# Designing a minibinder against FtsE

The target was the bacterial cell division ATP-binding protein FtsE.

Target sequence: MNPAKNESRIIVDLVKVSKTYHPDIHAVSDVSLSVNRGEILFLTGRSGAGKTTILHLLNRIESPDKGVVEVAGQDLGKLSQGKMQKLRRSIGVAYQDFKLLPNRSVAQNIAIAMEVTYTRPSTIRARTRDILQRLGLEDKYHTPTSELSRGEQQRVTIARAVAGQPQLILTDEPTGNLDHETTVLVMDFLHHCNKKGATIIIATHDESIYRQTDHRVIELRAGRIVNGDPVPDDTRRHDPATTEETDNADT

Starting minibinder: GKKLTKDKQQHVLDYMEYIKEEYGLDVEPSILKTEEEVKQWADKYLSKSEIGKWFKKILIPIAQL

Here is the predicted structure of the unmutated complex.
């Protein structure tokens, strides 16, 4: 019986992570958070609570001032630039800011994410059509992204983030520009990706998508976790609590 | 070398910007007008790491017919 080591189960592990932007914005303060492979996790809180900063740390757009960030078993602080770039092949990111190719069609924007993964053209076309159908955008296949509504652009951003079938999907406010019906479409799509094995972190302040969820919800406020179960017992703790009277030796 | 159509020039530029933005590659995107320019750019920026060589293998066919 393995001694409660969940390293193969954990895809994201933040250990006492802090990030301050000069001069004095404490965007993240002493955050510890573990995410299991194949999990959907909601990271919630108001704008400015630290959600986007957490996502930036997980893709090493930012580095922590204190603590350790591990993704896919690798300490991001110790990875060379080349190894981090290789790791990003397994991470899909949909930021709230759209960075679509405005002079390209919807299909071309999605295809480029698969081109970088050596995906054959016929497979690219088939996956693109399936993704667009699930996101309610099949009639936009050839449409230039500059002609799309913000909600349509947001769905294309999500489509591109998942197109390469990454093991980890990071989404920042994925329903922020959407009506209720379209919100359900996007959430069903993300659930579909999760059923296919993806781990998904959803940074959101939209209570409608997590209010009645069975998935973990972690609330941030002013850069700190204030609610939720950020390090579940089955990921970090020794199973038998036979010596709990002595807590930790603090050695 | 062979001149790229405007569509190919844009596709190549989009690819450069995508790998810079999404993968954090230290490259300088620019408009390239010929297949030889694309090859020279790829040799300069994409030949020295395994991940760069991966992106080079994809970029060269994008620039060709």
């Amino acid at each position: 019986m393995n001694p409660a080591k969940n390293e193969s189960r954990i895809i994201v592990d933040l250990v006492k992570v802090s990030k301050t932007y000069h001069p004095d914005i404490h965007a993240v303060s002493d955050v510890s958070l573990s995410v299991n492979r194949g999990e959907i996790l909601f990271l919630t809180g108001r704008s400015g609570a630290g959600k986007t900063t957490i996502l930036h740390l997980l893709n090493r757009i930012e580095s922590p001032d204190k603590g350790v960030v591990e993704v896919a078993g690798q300490d991001l602080g110790k990875l060379s630039q080349g190894k981090m770039q290789k790791l990003r092949r397994s991470i899909g990111v949909a930021y709230q800011d759209f960075k679509l190719l405005p002079n390209r069609s919807v299909a071309q924007n999605i295809a480029i994410a698969m081109e970088v993964t050596y995906t054959r053209p016929s497979t690219i076309r088939a996956r693109t059509r399936d993704i667009l159908q699930r996101l309610g955008l099949e009639d936009k296949y050839h449409t230039p992204t500059s002609e799309l509504s913000r909600g349509e652009q947001q769905r294309v951003t999500i489509a591109r983030a998942v197109a390469g079938q990454p093991q980890l999907i990071l989404t920042d406010e994925p329903t922020g520009n959407l009506d209720h019906e379209t919100t359900v479409l996007v959430m069903d799509f993300l659930h579909h990706c999760n059923k296919k094995g993806a781990t998904i972190i959803i940074a959101t302040h939209d209570e409608s998508i997590y209010r009645q969820t069975d998935h973990r919800v972690i609330e941030l406020r002013a850069g700190r976790i204030v609610n939720g179960d950020p390090v579940p017992d089955d990921t970090r703790r020794h199973d038998p609590a036979t010596t709990e009277e002595t807590d930790n030796a603090d050695t | 070398g062979k001149k790229l159509t405007k569509d190919k020039q844009q596709h190549v530029l989009d690819y450069m910007e995508y790998i810079k933005e999404e993968y954090g590659l230290d490259v300088e995107p620019s408009i390239l007008k010929t297949e030889e320019e694309v090859k020279q750019w790829a040799d300069k920026y994409l030949s020295k790491s395994e991940i760069g060589k991966w992106f080079k293998k994809i970029l060269i066919p994008i620039a060709q017919l």

Every structure and binding outcome here was predicted by modelling, and none was measured.

## Helices 1 and 3 and the loop after helix 1

Trial 1 made three mutations in the binder: D to H at position 14, I to L at position 51 and I to M at position 58. In helix 1, D14 had touched target L101 and formed a salt bridge with R104. In helix 3, I51 had rested against target Q85 and R89, and I58 against target E115, V116 and Y118. With these mutations in place, predicted binding was far weaker than for the starting design. No reliable pose emerged. Losing the salt bridge was a plausible cause, but the three effects could not be separated.

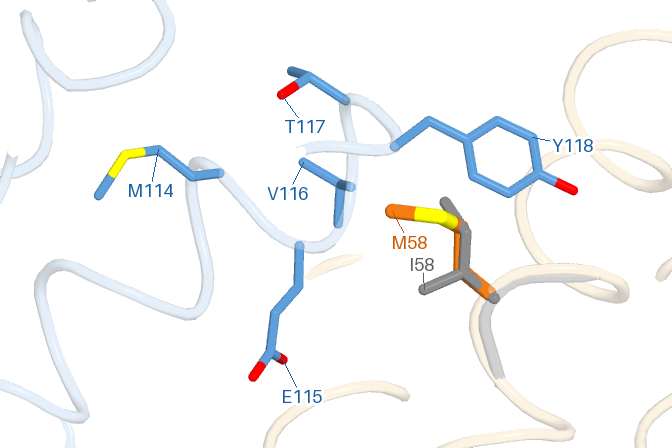
I to M at position 58, laid onto the earlier pose near target E115, V116 and Y118, with the old side chain gray, the new one orange and target residues blue. The close-ups each come from a single predicted structure, whose polar contacts are dashed; some don't hold up in repeat predictions, and the text doesn't count them.

Trial 2 changed W to N at position 54 in helix 3. W54 had hydrogen-bonded to the backbone of target V116 and lain against T117 and Y118. Our model estimated that the mutation diminished binding. The variant's placement was uncertain, but in this design the large ring probably supplied packing that asparagine alone could not replace.

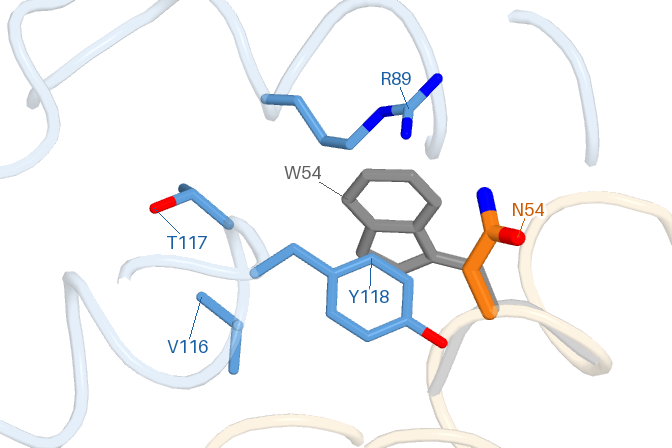
W to N at position 54, laid onto the earlier pose near target V116, T117 and Y118.

Trial 3 combined Q to E at position 10, I to M at position 19 and L to Y at position 25. Q10 had contacted target R104, I19 had grazed target V116, and the loop residue L25 had met target Q85. The combination seemed to leave predicted affinity lower. Without a dependable pose, the cause stayed open.

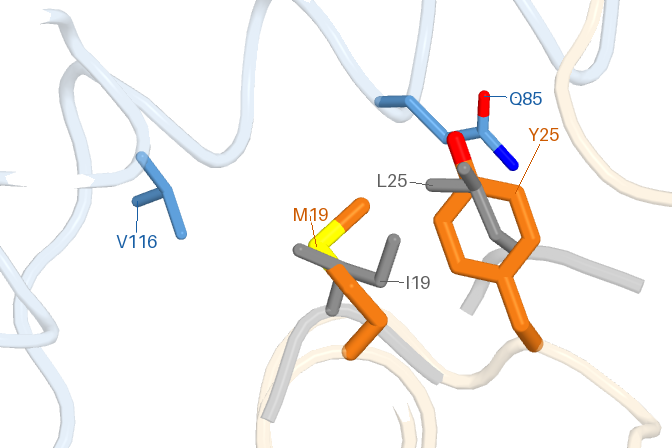
L to Y at position 25 and I to M at position 19, with target Q85 and V116.

Trial 4 changed Y to W at position 15, W to F at position 41 and W to Q at position 54. Y15 had touched target V116, W41 in helix 2 had no lasting target contact, and W54 had engaged target V116 through Y118. Built from the starting design, this variant was the weaker predicted binder. It could not be placed reliably, though removing W54 may again have contributed.

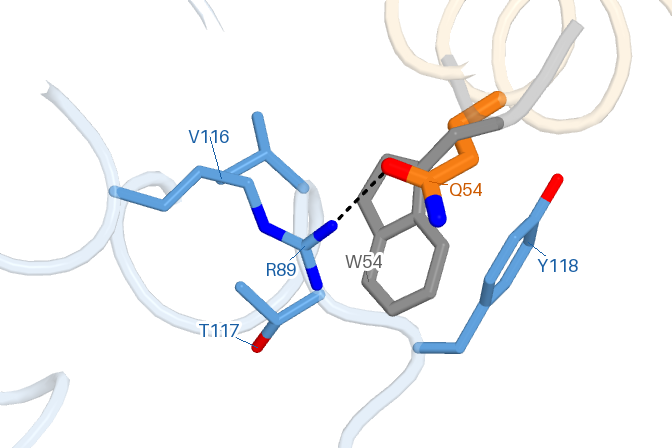
W to Q at position 54, with target V116, T117 and Y118.

Trial 5 changed only Y to L at position 15, where the tyrosine had leaned on target V116. Applied to the starting design, the mutation was predicted to favor binding, and the variant became the best design so far. L15 packed against target I112, while binder I58 lost its contact with target E115. A compact aliphatic side chain probably fitted this hydrophobic patch better than a bulky ring.

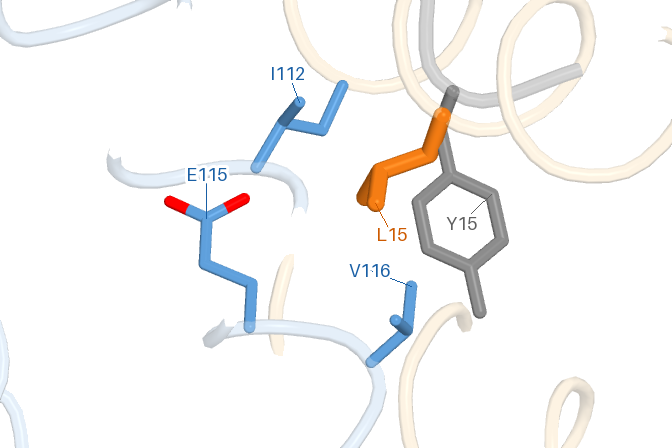
Y to L at position 15, with target I112, E115 and V116.

Trial 6 changed H to Y at position 11 in helix 1, where the histidine had hydrogen-bonded to target E115. With tyrosine in place, computed binding was far weaker than for the best design so far. No trustworthy pose was found. Tyrosine can also donate a hydrogen bond, but its longer reach may have suited the site poorly.

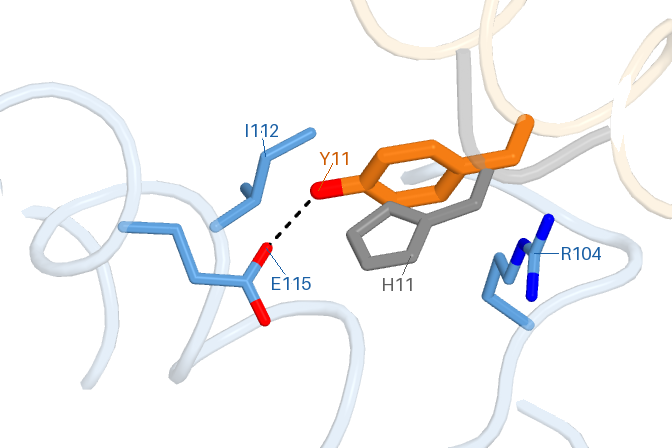
H to Y at position 11, with target R104, I112 and E115.

Trial 7 combined V to L at position 12, E to N at position 22 and G to F at position 24. V12 had no persistent target contact, E22 had brushed target R88 and R160, and the backbone of G24 had hydrogen-bonded to target Q85. Our model estimated that the set reduced binding. L12 made no steady contact, N22 reached target F98, and F24 met target I61 and R88 but lacked the bond to Q85. The new packing may not have repaid the loss of that bond and of glycine's flexibility, although no mutation was isolated.

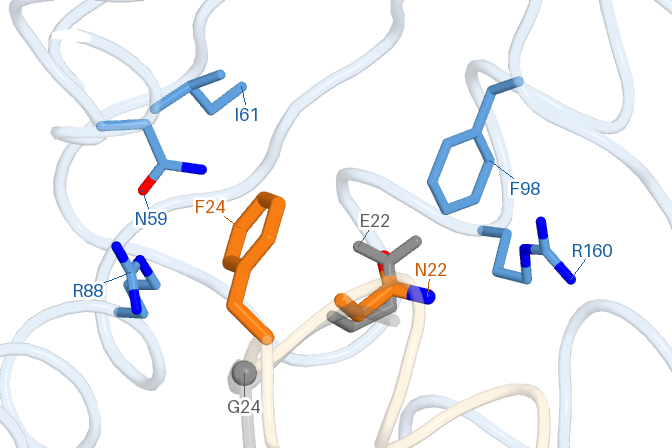
G to F at position 24 and E to N at position 22, with target I61, R88 and F98.

## Helix 3 beside target Y118

Trial 8 changed W to R at position 54, where the tryptophan had lain against target T117 and Y118 and made a backbone hydrogen bond with the latter. The mutation appeared to lower predicted affinity. The pose was unresolved, but a positive charge may have been unwelcome near target R89.

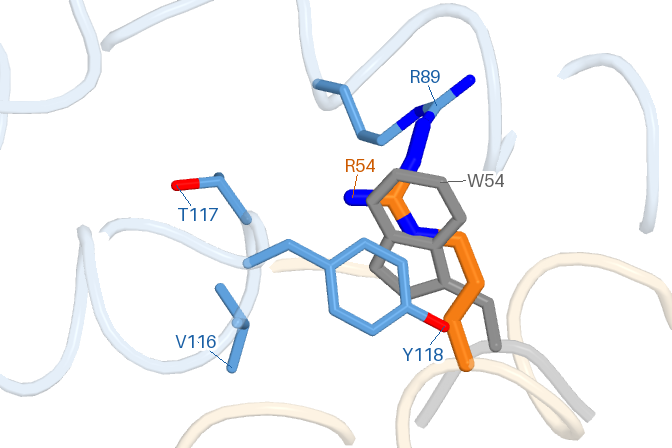
W to R at position 54, with target R89, T117 and Y118.

Trial 9 changed P to R at position 61, a helix 3 site with no steady hold on the target. The variant was built from the best design so far and was predicted to be the stronger binder, so R61 was carried forward with L15. The arginine packed against target Y118 and hydrogen-bonded to it. These contacts may have helped, as may the removal of a proline, which tends to disrupt helices.

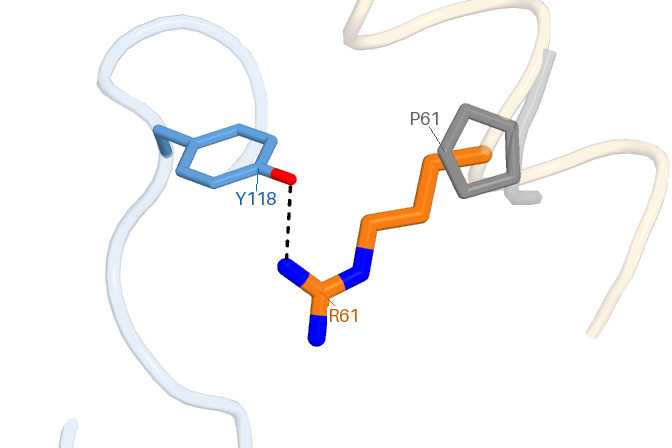
P to R at position 61, with target Y118.

## The surface around target E115 and V116

Trial 10 changed I to R at position 19 in helix 1, where the isoleucine had only skimmed target V116. Applied to the best design so far, the mutation strongly disfavored modelled binding. No convincing pose resulted. A charge beside this hydrophobic patch could have been costly to bury, or could have disturbed the binder's own packing.

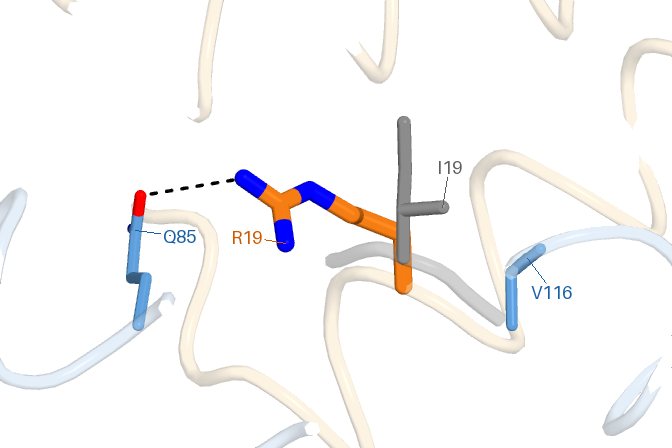
I to R at position 19, with target Q85 and V116.

Trial 11 combined H to Y at position 11, G to F at position 24 and W to N at position 54. The old residues had hydrogen-bonded to target E115, Q85 and V116, respectively. With all three mutations in place, predicted binding was far weaker than for the best design so far. Y11 still bonded to target E115 and touched R104, F24 met target I61 and R88, and N54 made a backbone hydrogen bond with target Y118. Binder Y23 gained packing against target Q85, while binder R61 lost its packing against target Y118. No single mutation could be blamed, but keeping a bond to E115 was evidently not enough.

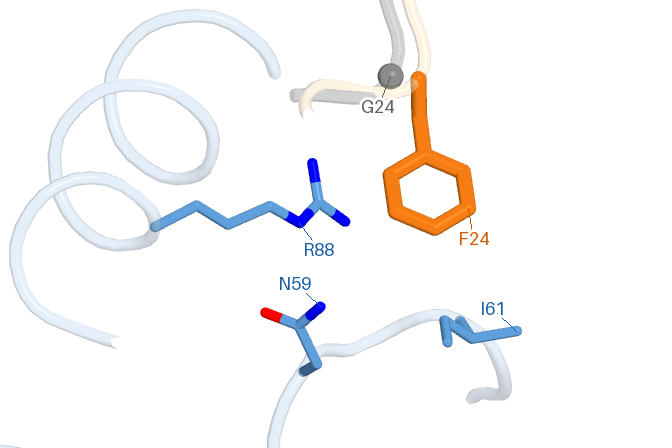
G to F at position 24, with target N59, I61 and R88.

Trial 12 changed F to P at position 55, whose ring had pressed against target V116. Our model estimated that this weakened binding. P55 hardly reached V116, and binder Y23 lost its packing against target R88. Proline probably both removed hydrophobic contact and distorted helix 3.

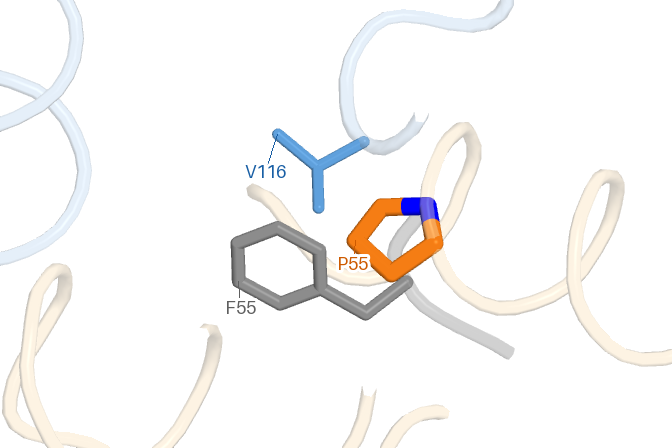
F to P at position 55, with target V116.

Trial 13 changed H to Q at position 11, D to Y at position 14 and F to Y at position 55. H11 had bonded to target E115, D14 had paired with target R104 and touched L101, and F55 had contacted target V116. Together, the mutations seemed to leave computed affinity far lower. The variant had no reliable pose. As in trial 1, losing the acidic partner of R104 was one possible cause among several.

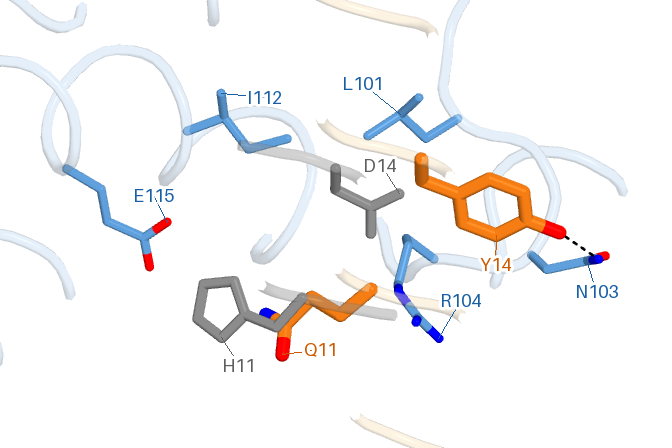
D to Y at position 14 and H to Q at position 11, with target L101, R104 and E115.

Trial 14 changed R to K at position 61, where the arginine had packed against and bonded to target Y118. Built from the best design so far, the variant was predicted to be neither stronger nor weaker, and R61 stayed. K61 made no lasting target contact. This suggested that the gain in trial 9 owed more to replacing proline, or to adding positive charge, than to contact with Y118.

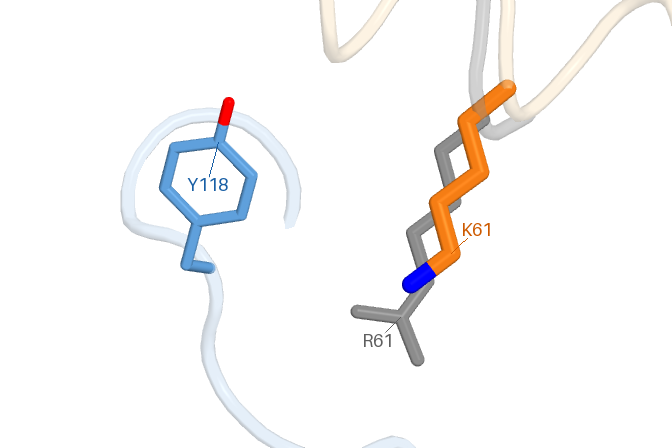
R to K at position 61, with target Y118.

Trial 15 changed H to R at position 11, replacing the hydrogen-bond partner of target E115. Applied to the best design so far, the mutation was predicted to disfavor binding sharply. R11 formed no salt bridge with E115 and only grazed target R104, while binder G24 lost its bond to target Q85. Arginine was probably too long for the site, and it brought a like charge near R104.

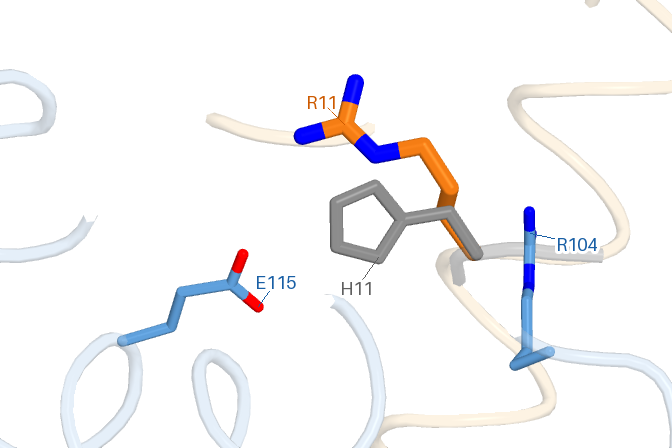
H to R at position 11, with target R104 and E115.

## The contact face of helix 3

Trial 16 combined E to N at position 22, W to N at position 54 and I to T at position 58. E22 had lightly touched target R88 and R160. W54 had bonded to the backbone of target V116 and lain against T117 and Y118, and I58 had contacted target V116 and Y118. With these mutations in place, predicted binding was far stronger than for the best design so far, and all three were carried forward.

T58 hydrogen-bonded to the backbone of target E115 and Y118 and packed against E115 and V116. N54 still touched target T117 and Y118, while N22 merely brushed target R88. Binder I19 settled against target V116, and binder Y23 gained contact with target Q85 as binder L25 lost it. Threonine's hydroxyl, able to both donate and accept hydrogen bonds, offered a likely explanation, but no variant isolated it. N54 had been unfavorable alone in trial 2, so its cost was apparently either outweighed or changed by its new neighbors.

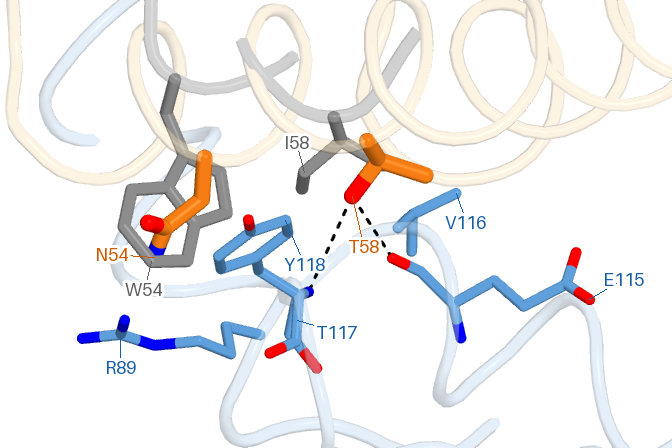
I to T at position 58 and W to N at position 54, with target E115, V116, T117 and Y118.

Trial 17 changed F to M at position 55, where the phenylalanine still rested on target V116. Our model estimated that binding was essentially unchanged, and F55 was kept. M55 preserved the contact with V116, which binder L15 gained and binder T58 lost. The position seemed to need hydrophobic bulk but not an aromatic ring.

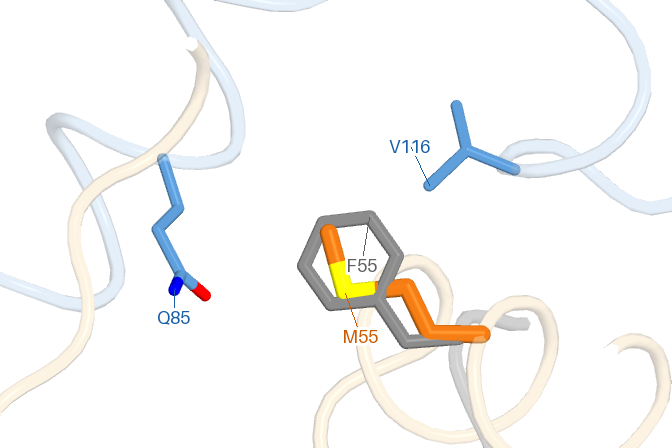
F to M at position 55, with target Q85 and V116.

Trial 18 changed I to F at position 51, where the isoleucine had packed against target Q85 and R89. The mutation seemed to leave predicted affinity about where it was, so I51 remained. F51 touched the same two residues, while binder R61 gained contact with target P121 and binder T58 lost contact with target V116. These flexible target side chains, Q85 and R89, apparently accommodated either hydrophobic residue.

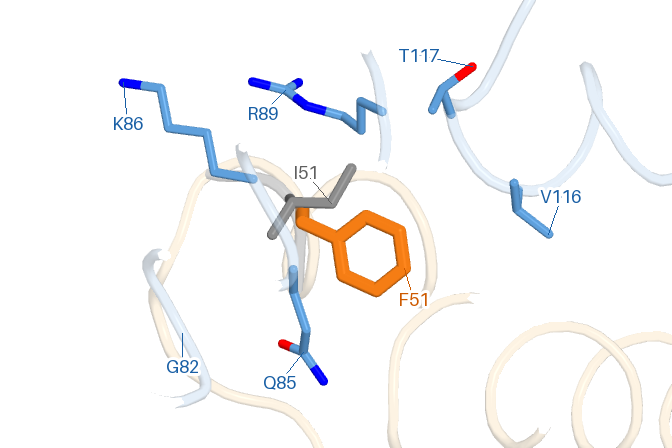
I to F at position 51, with target Q85 and R89.

## The whole interface

The best design overall came from trial 16 and was predicted to bind far more strongly than the start, with a confidently modelled interface. Its new residues were L15, N22, N54, T58 and R61.

Final sequence: GKKLTKDKQQHVLDLMEYIKENYGLDVEPSILKTEEEVKQWADKYLSKSEIGKNFKKTLIRIAQL

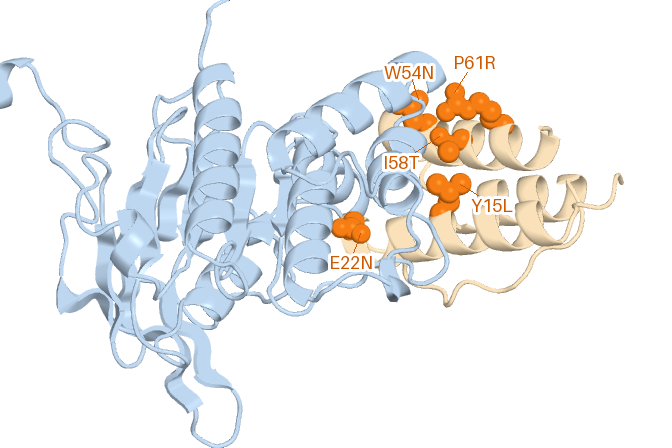
The final complex, with the target pale blue, the binder pale orange and side chains that differ from the start as orange spheres.

The predictions favored hydrophobic cover for target I112, A113 and V116. The binder supplied it with a compact leucine at position 15, isoleucine at 19 and phenylalanine or methionine at 55, alongside Y18 and Y23, which were never varied. Either isoleucine or phenylalanine at position 51 served against target Q85 and R89.

Around that patch, the favored design used polar partners. Binder H11 bonded to target E115, binder D7 and D14 paired with target R104, binder E21 paired with target K99, and the backbone of binder G24 bonded to target Q85. Of these, only H11 was tested alone. Along target E115 to T119, the predictions favored a small hydrogen-bonding threonine at position 58, introduced with N54 and N22, and arginine or lysine at 61.

They disfavored proline at positions 55 and 61, arginine at 11, 19 or 54, and tyrosine at 11, as well as every combination that replaced D14 or G24.